# A two-helix minibinder against a CheW-like domain

An arginine stands out on one strand of the target, offering a positive charge beside a small patch of alanine, serine and valine. The target is a CheW-like domain-containing protein from Gammaproteobacteria, possibly a single domain of it, and the binder is a 64-residue minibinder that meets it with two helices. All structures and binding effects here are computed, not measured, and may be mistaken.

Target sequence: MSELIAELPTYVVPLQKSKLLLPNASVAEIIPYERLQRVQDTPDWFLGLLGWRGVQVPVISVEMLTAARATFSLVSVSSACLVVVRGVTGSDVVPYFAIVAQTLPHLMRLSAEALYETPEEPADTELARARLGEDIVAIPNIQHIEQTVEQVSANV

Starting binder: MSKKEKKKKEEKKKKKRKIIMAMIKIIIYFLQSIDDDDKELKFEVYAAIQKLIKKVADFLDKLN

Predicted structure:
């Protein structure tokens, strides 16, 4: 019998104090961190715009969005990445947005049995938290994040 | 808020977490059944389920 290969290809996206799970299919591209075009009069979690494949993509700090008024910082700019994520609502305003990762996300094959319950409450930016091996990971609420980014981007 | 109301609120949160986690595991199961080469179908299913889970979570938050 061949090995089961029906596990879900999933990125583990390292943030400052947490890790996000994103299916490979929801990630358009992972690129090295680069200088962003700043936008005035935006919340601190809205880091700026990334020129990507001929369009402008909003770049955000999930940490600051999640923990309102939290400070965002990179441990190492040379190791940081931008994770371009596909929006899930069909928005013309925000078809993509980018998340800043502290280091290169790693691709794993995720099974449902690998996730264990945890008593930690998810934030508004998260659908759930779970234990994955030794880590506490978050399953992001993409629609919530996208809609929040859209509200800011519509006023640009 | 009374002690009884605080306990009821915490039990509601626990039930919500269990329901949402169960839905997430079902999502992983469905997405696993789609060929890895068919990323567009996987994404469309993922997007639909993301929206469904958000609706369920919002509905559960409205219940007393």
């Amino acid at each position: 019998m061949s090995e089961l290969i029906a596990e879900l290809p999933t990125y583990v996206v390292p943030l400052q104090k947490s890790k996000l799970l994103l299916p490979n299919a929801s990630v358009a591209e992972i690129i090295p961190y680069e200088r962003l075009q700043r936008v005035q009069d935006t919340p601190d979690w809205f880091l700026g715009l990334l020129g990507w494949r001929g369009v402008q993509v909003p770049v955000i700090s999930v940490e600051m969005l999640t923990a309102a008024r939290a400070t965002f910082s990179l441990v190492s700019v040379s190791s940081a990445c931008l994770v371009v994520v596909r929006g899930v609502t069909g928005s013309d305003v925000v078809p993509y947005f980018a998340i800043v990762a502290q280091t290169l996300p790693h691709l794993m094959r995720l099974s449902a049995e690998a996730l264990y319950e945890t008593p930690e409450e998810p934030a508004d930016t998260e659908l759930a938290r779970a234990r994955l091996g030794e880590d506490i990971v978050a399953i992001p609420n993409i629609q919530h994040i996208e809609q929040t980014v859209e509200q800011v981007s519509a006023n640009v | 808020m009374s002690k009884k109301e605080k306990k009821k609120k915490e039990e509601k949160k626990k039930k919500k977490r269990k329901i949402i986690m169960a839905m997430i595991k079902i999502i992983i199961y469905f997405l696993q059944s789609i060929d890895d080469d068919d990323k567009e179908l996987k994404f469309e299913v993922y997007a639909a389920i993301q929206k469904l889970i958000k609706k369920v979570a919002d509905f559960l938050d409205k219940l007393n």

Swaps always name binder residues. Each variant is compared with the incumbent, the best design so far.

## K13W, D36Y, F43Y

Binder K13 rests against target E121, the loop residue D36 meets target P9 and pairs with R109, and F43 covers target A25, S26, V88 and that arginine, R86. The variant is far less likely to bind, by the model. It yields no reliable pose, so the cause cannot be traced, though tyrosine cannot keep the D36 salt bridge.

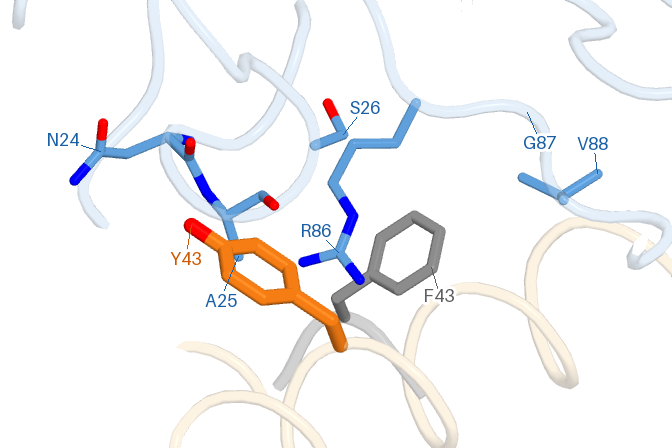
F43Y laid onto the earlier pose near target A25, S26, R86 and V88, with the old side chain gray, the new one orange and the target blue. Throughout, dashed lines are the polar contacts of just the one model drawn; a bond that most other predictions lack is treated as absent in the text.

## K18E, K39E, A47L

Binder K18 grazes target E117, K39 lies against target N24, and A47 against target V88. Together the swaps are computed to be strongly unfavorable. L47 still meets V88, but E39 only skims N24, and binder D36 loses its partners. E18 puts a negative charge near E117, a plausible source of repulsion.

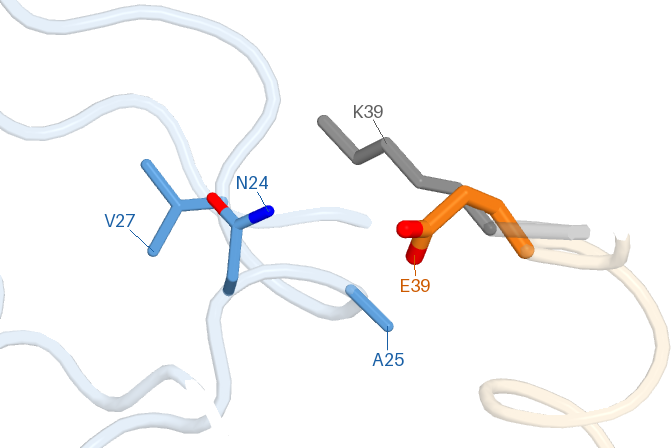
K39E beside target N24, A25 and V27.

## R17Q, K18H, Q32I

Binder R17 forms a salt bridge with target E121, and K18 is near E117. Q32 lies along target A6, E7 and L8 and hydrogen-bonds to the L110 backbone. The set is predicted to be harmless, with no clear gain, and the incumbent stays. The bridge and backbone bond disappear, but H18 hydrogen-bonds to E117, which may compensate.

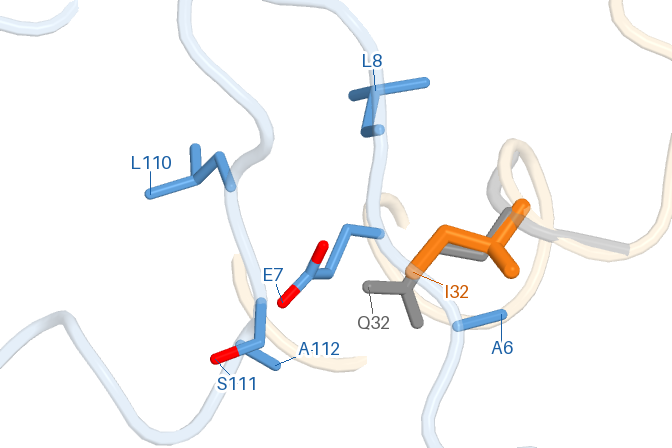
Q32I beside target A6, E7, L8 and L110.

## R17K, M21W, K42G

Binder R17 pairs with target E121, M21 touches target A130, and K42 touches target L8. These swaps are predicted to destabilize the complex greatly. K17 turns to the backbone of target T118 through E120, W21 spreads over L115 through E117, and G42 gives up L8. The bulky ring may displace its neighbors, and glycine may loosen the second helix.

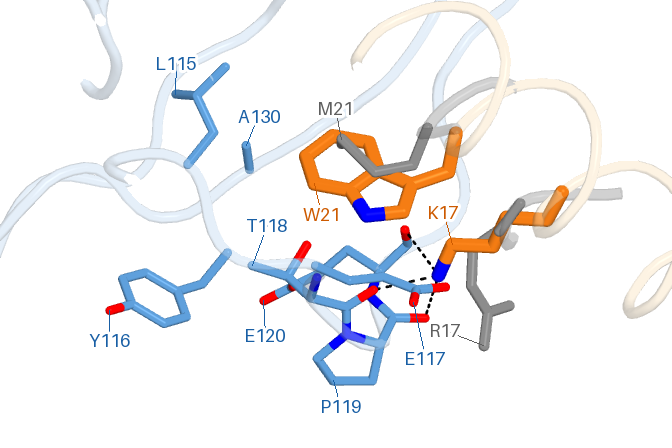
R17K and M21W along target L115 through E120 and A130.

## I28A, E40R, K51L

Binder I28 sits against target L110, S111 and A112, while E40 pairs with target R86 and K51 meets Q143. By the score, the variant is far inferior. The model cannot place it with confidence. Alanine removes hydrophobic bulk and R40 would face another arginine, so either could be responsible.

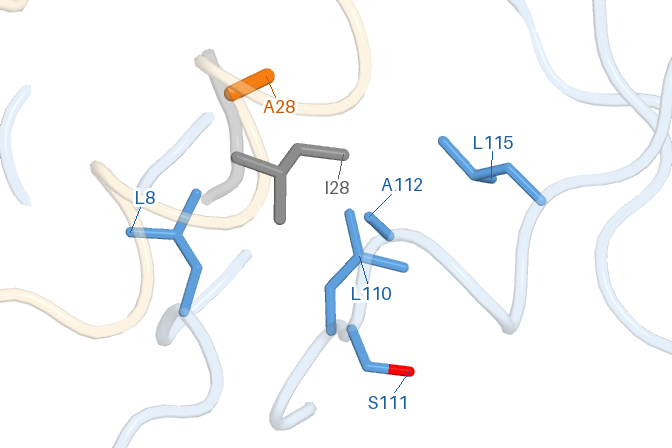
I28A laid onto the earlier pose near target L110, S111 and A112.

## K18R, K42V, K54H

Binder K18 brushes target E117, K42 meets L8, and K54 lies against target Q143 and H144. Predicted binding is essentially unchanged, so nothing carries forward. V42 settles against target A25, and H54 adds a hydrogen bond to target N141. Neither lysine 42 nor lysine 54 seems indispensable.

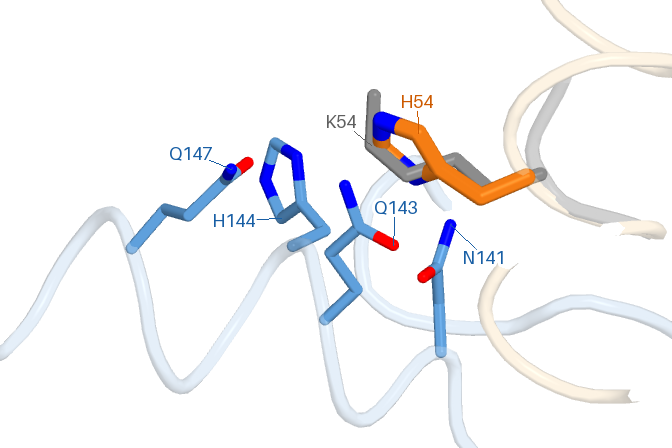
K54H beside target N141, Q143 and H144.

## I20V, Q32A, K54A

Binder I20 contacts target L127, Q32 contacts A6 through L8 and the L110 backbone, and K54 contacts Q143 and H144. The combination is predicted to be helpful and becomes the incumbent. A32 keeps the contacts with A6 through L8, while V20 and A54 make only light ones. The contacts do not explain the gain, though smaller side chains might let the helices seat more easily.

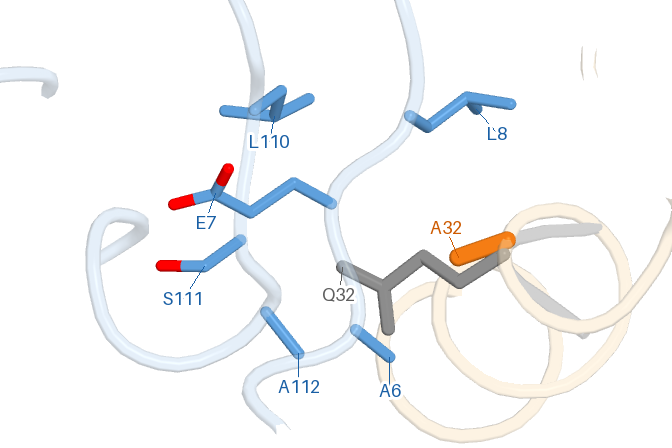
Q32A beside target A6, E7, L8 and L110.

## I24L, D36A, F43A

Binder I24 leans on target I139, D36 pairs with target R109, and F43 fills the patch around R86. The model finds this variant much less likely to bind. L24 keeps I139, but A36 leaves the target and A43 retains only target A25. Binder E40 also loses its bridge to R86, suggesting that the loop and the start of the second helix come loose together.

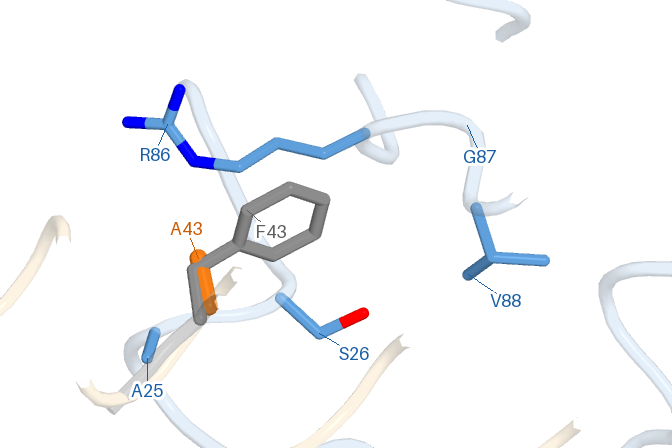
F43A beside target A25, S26, R86 and V88.

## V20G, I28L, E40T

Binder V20 is loosely against target L127 and A128, I28 meets L110 through A112, and E40 pairs with R86. The computed effect is very unfavorable. T40 no longer holds the target, L28 trades target S111 for L8, and binder K25 loses its bond to the L115 backbone. The missing salt bridge and a glycine within the first helix are both plausible costs.

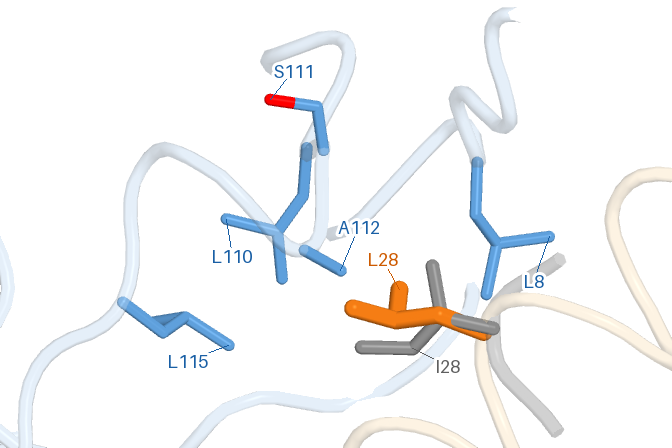
I28L among target L8, L110, S111 and A112.

## K13R, M21L, I27M

Binder K13 touches target E121, M21 touches A130, and I27 makes no lasting contact. This variant is superior by the score and takes over as incumbent. R13 forms a salt bridge with E121, L21 lies against target E117, and M27 stays off the interface. Binder V20 now rests firmly on L127, and I28 reaches L8. The new charge pair is an appealing explanation, but no swap is tested alone.

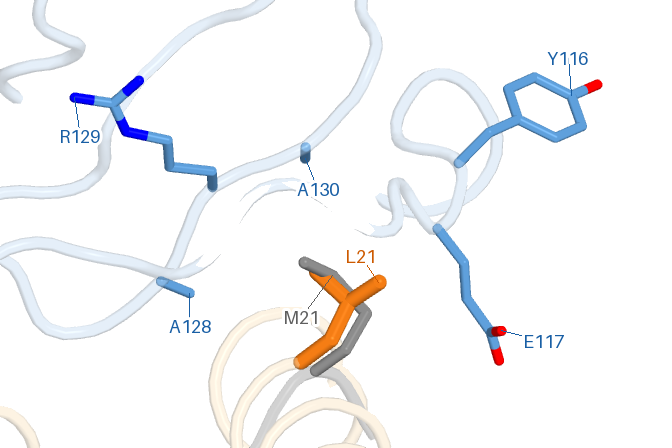
M21L near target E117 and A130.

## L31F, A32I, A54S

Binder L31 contacts target L8, A32 contacts A6 and E7, and A54 is lightly against L127, N141 and Q143. A large destabilization of the complex is predicted. S54 hydrogen-bonds to N141 and F31 keeps L8, but I32 shifts to target L4 through A6, and binder D36 loses P9 and R109. Isoleucine at 32 is tolerated in an earlier variant, so crowding may come from the phenylalanine or from the two together.

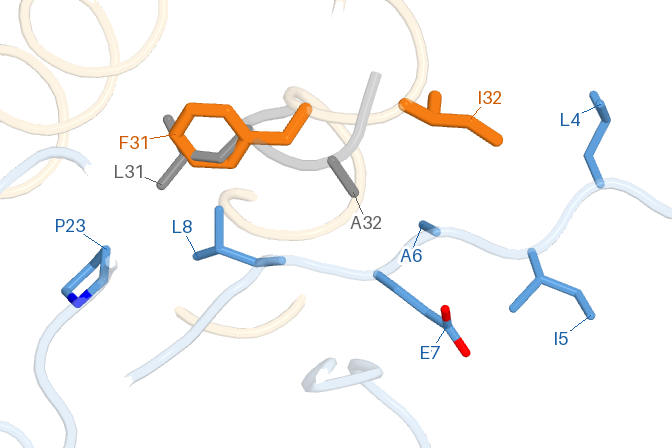
A32I and L31F beside target L4 through L8.

## L31F, F43H, Q50N

Binder L31 touches target L8, F43 occupies the R86 patch, and Q50 hydrogen-bonds to the backbone of target P140 and I142. Binding is far less likely, by the model. N50 keeps those bonds, and H43 bonds to target S26 and the G87 backbone but loses V88. The new polar contacts may be a poor substitute for a hydrophobic ring. As in the previous F31 variant, binder K42 loses L8.

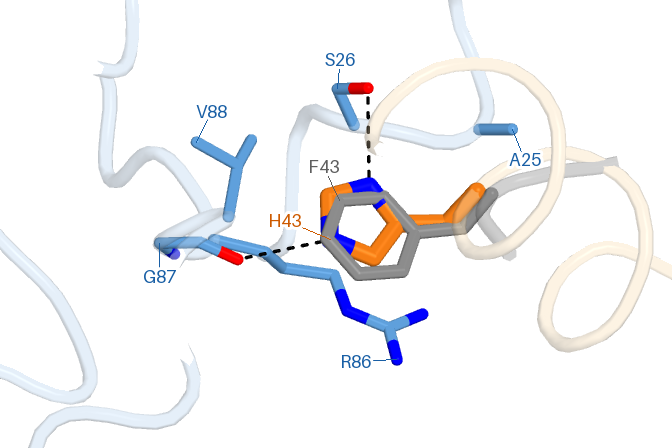
F43H beside target S26, R86, G87 and V88.

## K15L, K39N, K51L

Binder K15 has no regular partner, K39 touches target N24, and K51 meets target Q143 and bonds to the V88 backbone. The swaps are computed to be roughly neutral, and the incumbent stands. L15 remains off the target, N39 just skims target A25, and L51 lies against V88 and Q143. These positions appear not to need their positive charges.

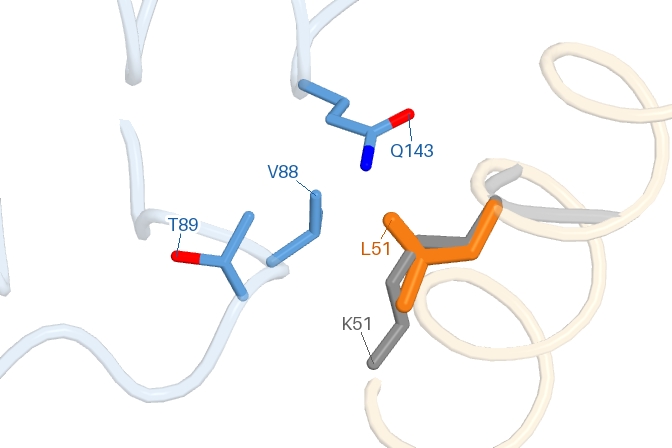
K51L beside target V88, T89 and Q143.

## R17H, F43L, Q50Y

Binder R17 pairs with target E121, F43 spans A25, S26, R86 and V88, and Q50 bonds to the P140 and I142 backbone. The changes are predicted to be very harmful. Y50 keeps its backbone bonds and adds one to N141, but H17 forms no salt bridge and L43 loses A25 and V88. Binder E40 again parts from R86, so poorer coverage of that patch may contribute.

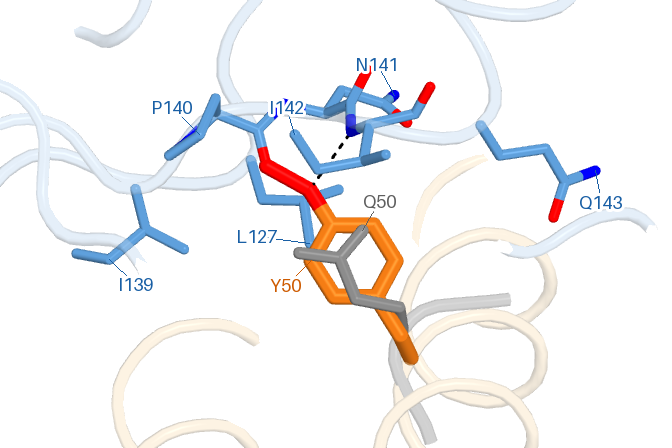
Q50Y beside target L127, P140, N141 and I142.

## K18Y, L31M, F43W

Binder K18 lies against target E117, L31 against L8, and F43 over the R86 patch. The variant is about level with the incumbent by the score and does not replace it. Y18 grazes E117, and M31 reaches target P23 as well as L8. W43 keeps target A25 and R86 and bonds to the G87 backbone, while binder Y46 picks up V88. A large aromatic ring can evidently be accommodated here.

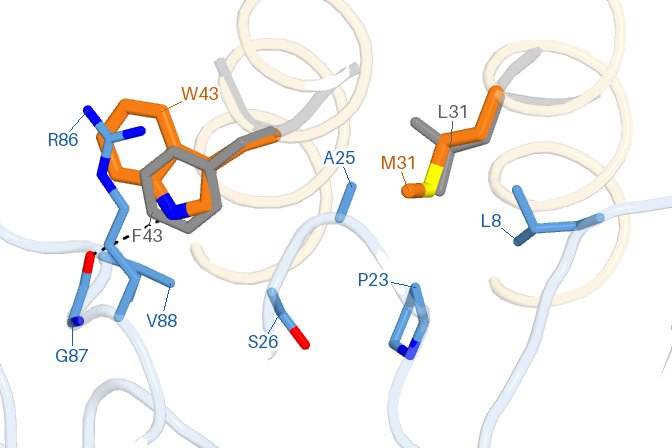
F43W and L31M near target L8, P23, A25, R86 and G87.

## F43P, Q50S, A54G

Binder F43 covers the R86 patch, Q50 bonds to the backbone of target P140 and I142, and A54 skims L127, N141 and Q143. The model makes this variant far less likely to bind. P43 hardly reaches the patch, S50 loses the backbone bonds, and G54 only brushes L127. Proline and glycine probably also weaken the second helix.

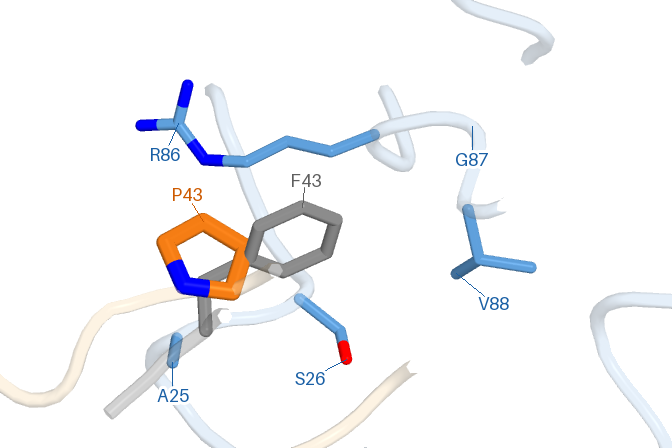
F43P beside target A25, S26, R86 and V88.

## What the predictions favor

The best design carries I20V, Q32A and K54A together with K13R, M21L and I27M. It is far superior to the start by the score, and its interface is modelled with confidence.

Final binder: MSKKEKKKKEEKRKKKRKIVLAMIKIMIYFLASIDDDDKELKFEVYAAIQKLIAKVADFLDKLN

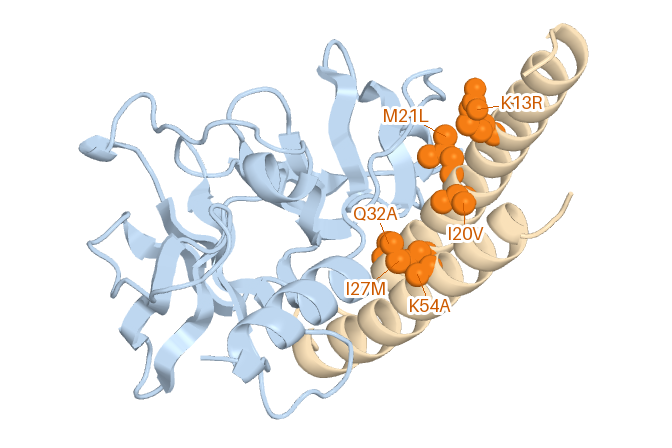
The final complex, with the target pale blue, the binder pale orange and the side chains that differ from the start as orange spheres.

Because the swaps come in groups, preferences at single positions remain inferences. The predictions favor a large hydrophobic ring at binder 43, phenylalanine or possibly tryptophan, over target A25 and R86. They also favor acids at binder 36 and 40, facing target R109 and R86. Every variant that replaces either acid is computed to be far worse.

On the first helix, the best design sets arginines at 13 and 17 against target E121. Aliphatic residues at binder 20, 24, 28 and 31 cover target L127, I139, L110 and L8. On the second helix, Q50 bonds to the backbone of target P140 and I142, though it is only ever changed along with F43. Alanine suffices at binder 32 and 54, and positions 15 and 51 tolerate leucine.

The predictions argue against glycine or proline in the helices, phenylalanine at binder 31, and small or nonaromatic residues at 43, where histidine and tyrosine also appear only in poor variants. Like charges facing target E117 or R86 are best avoided too.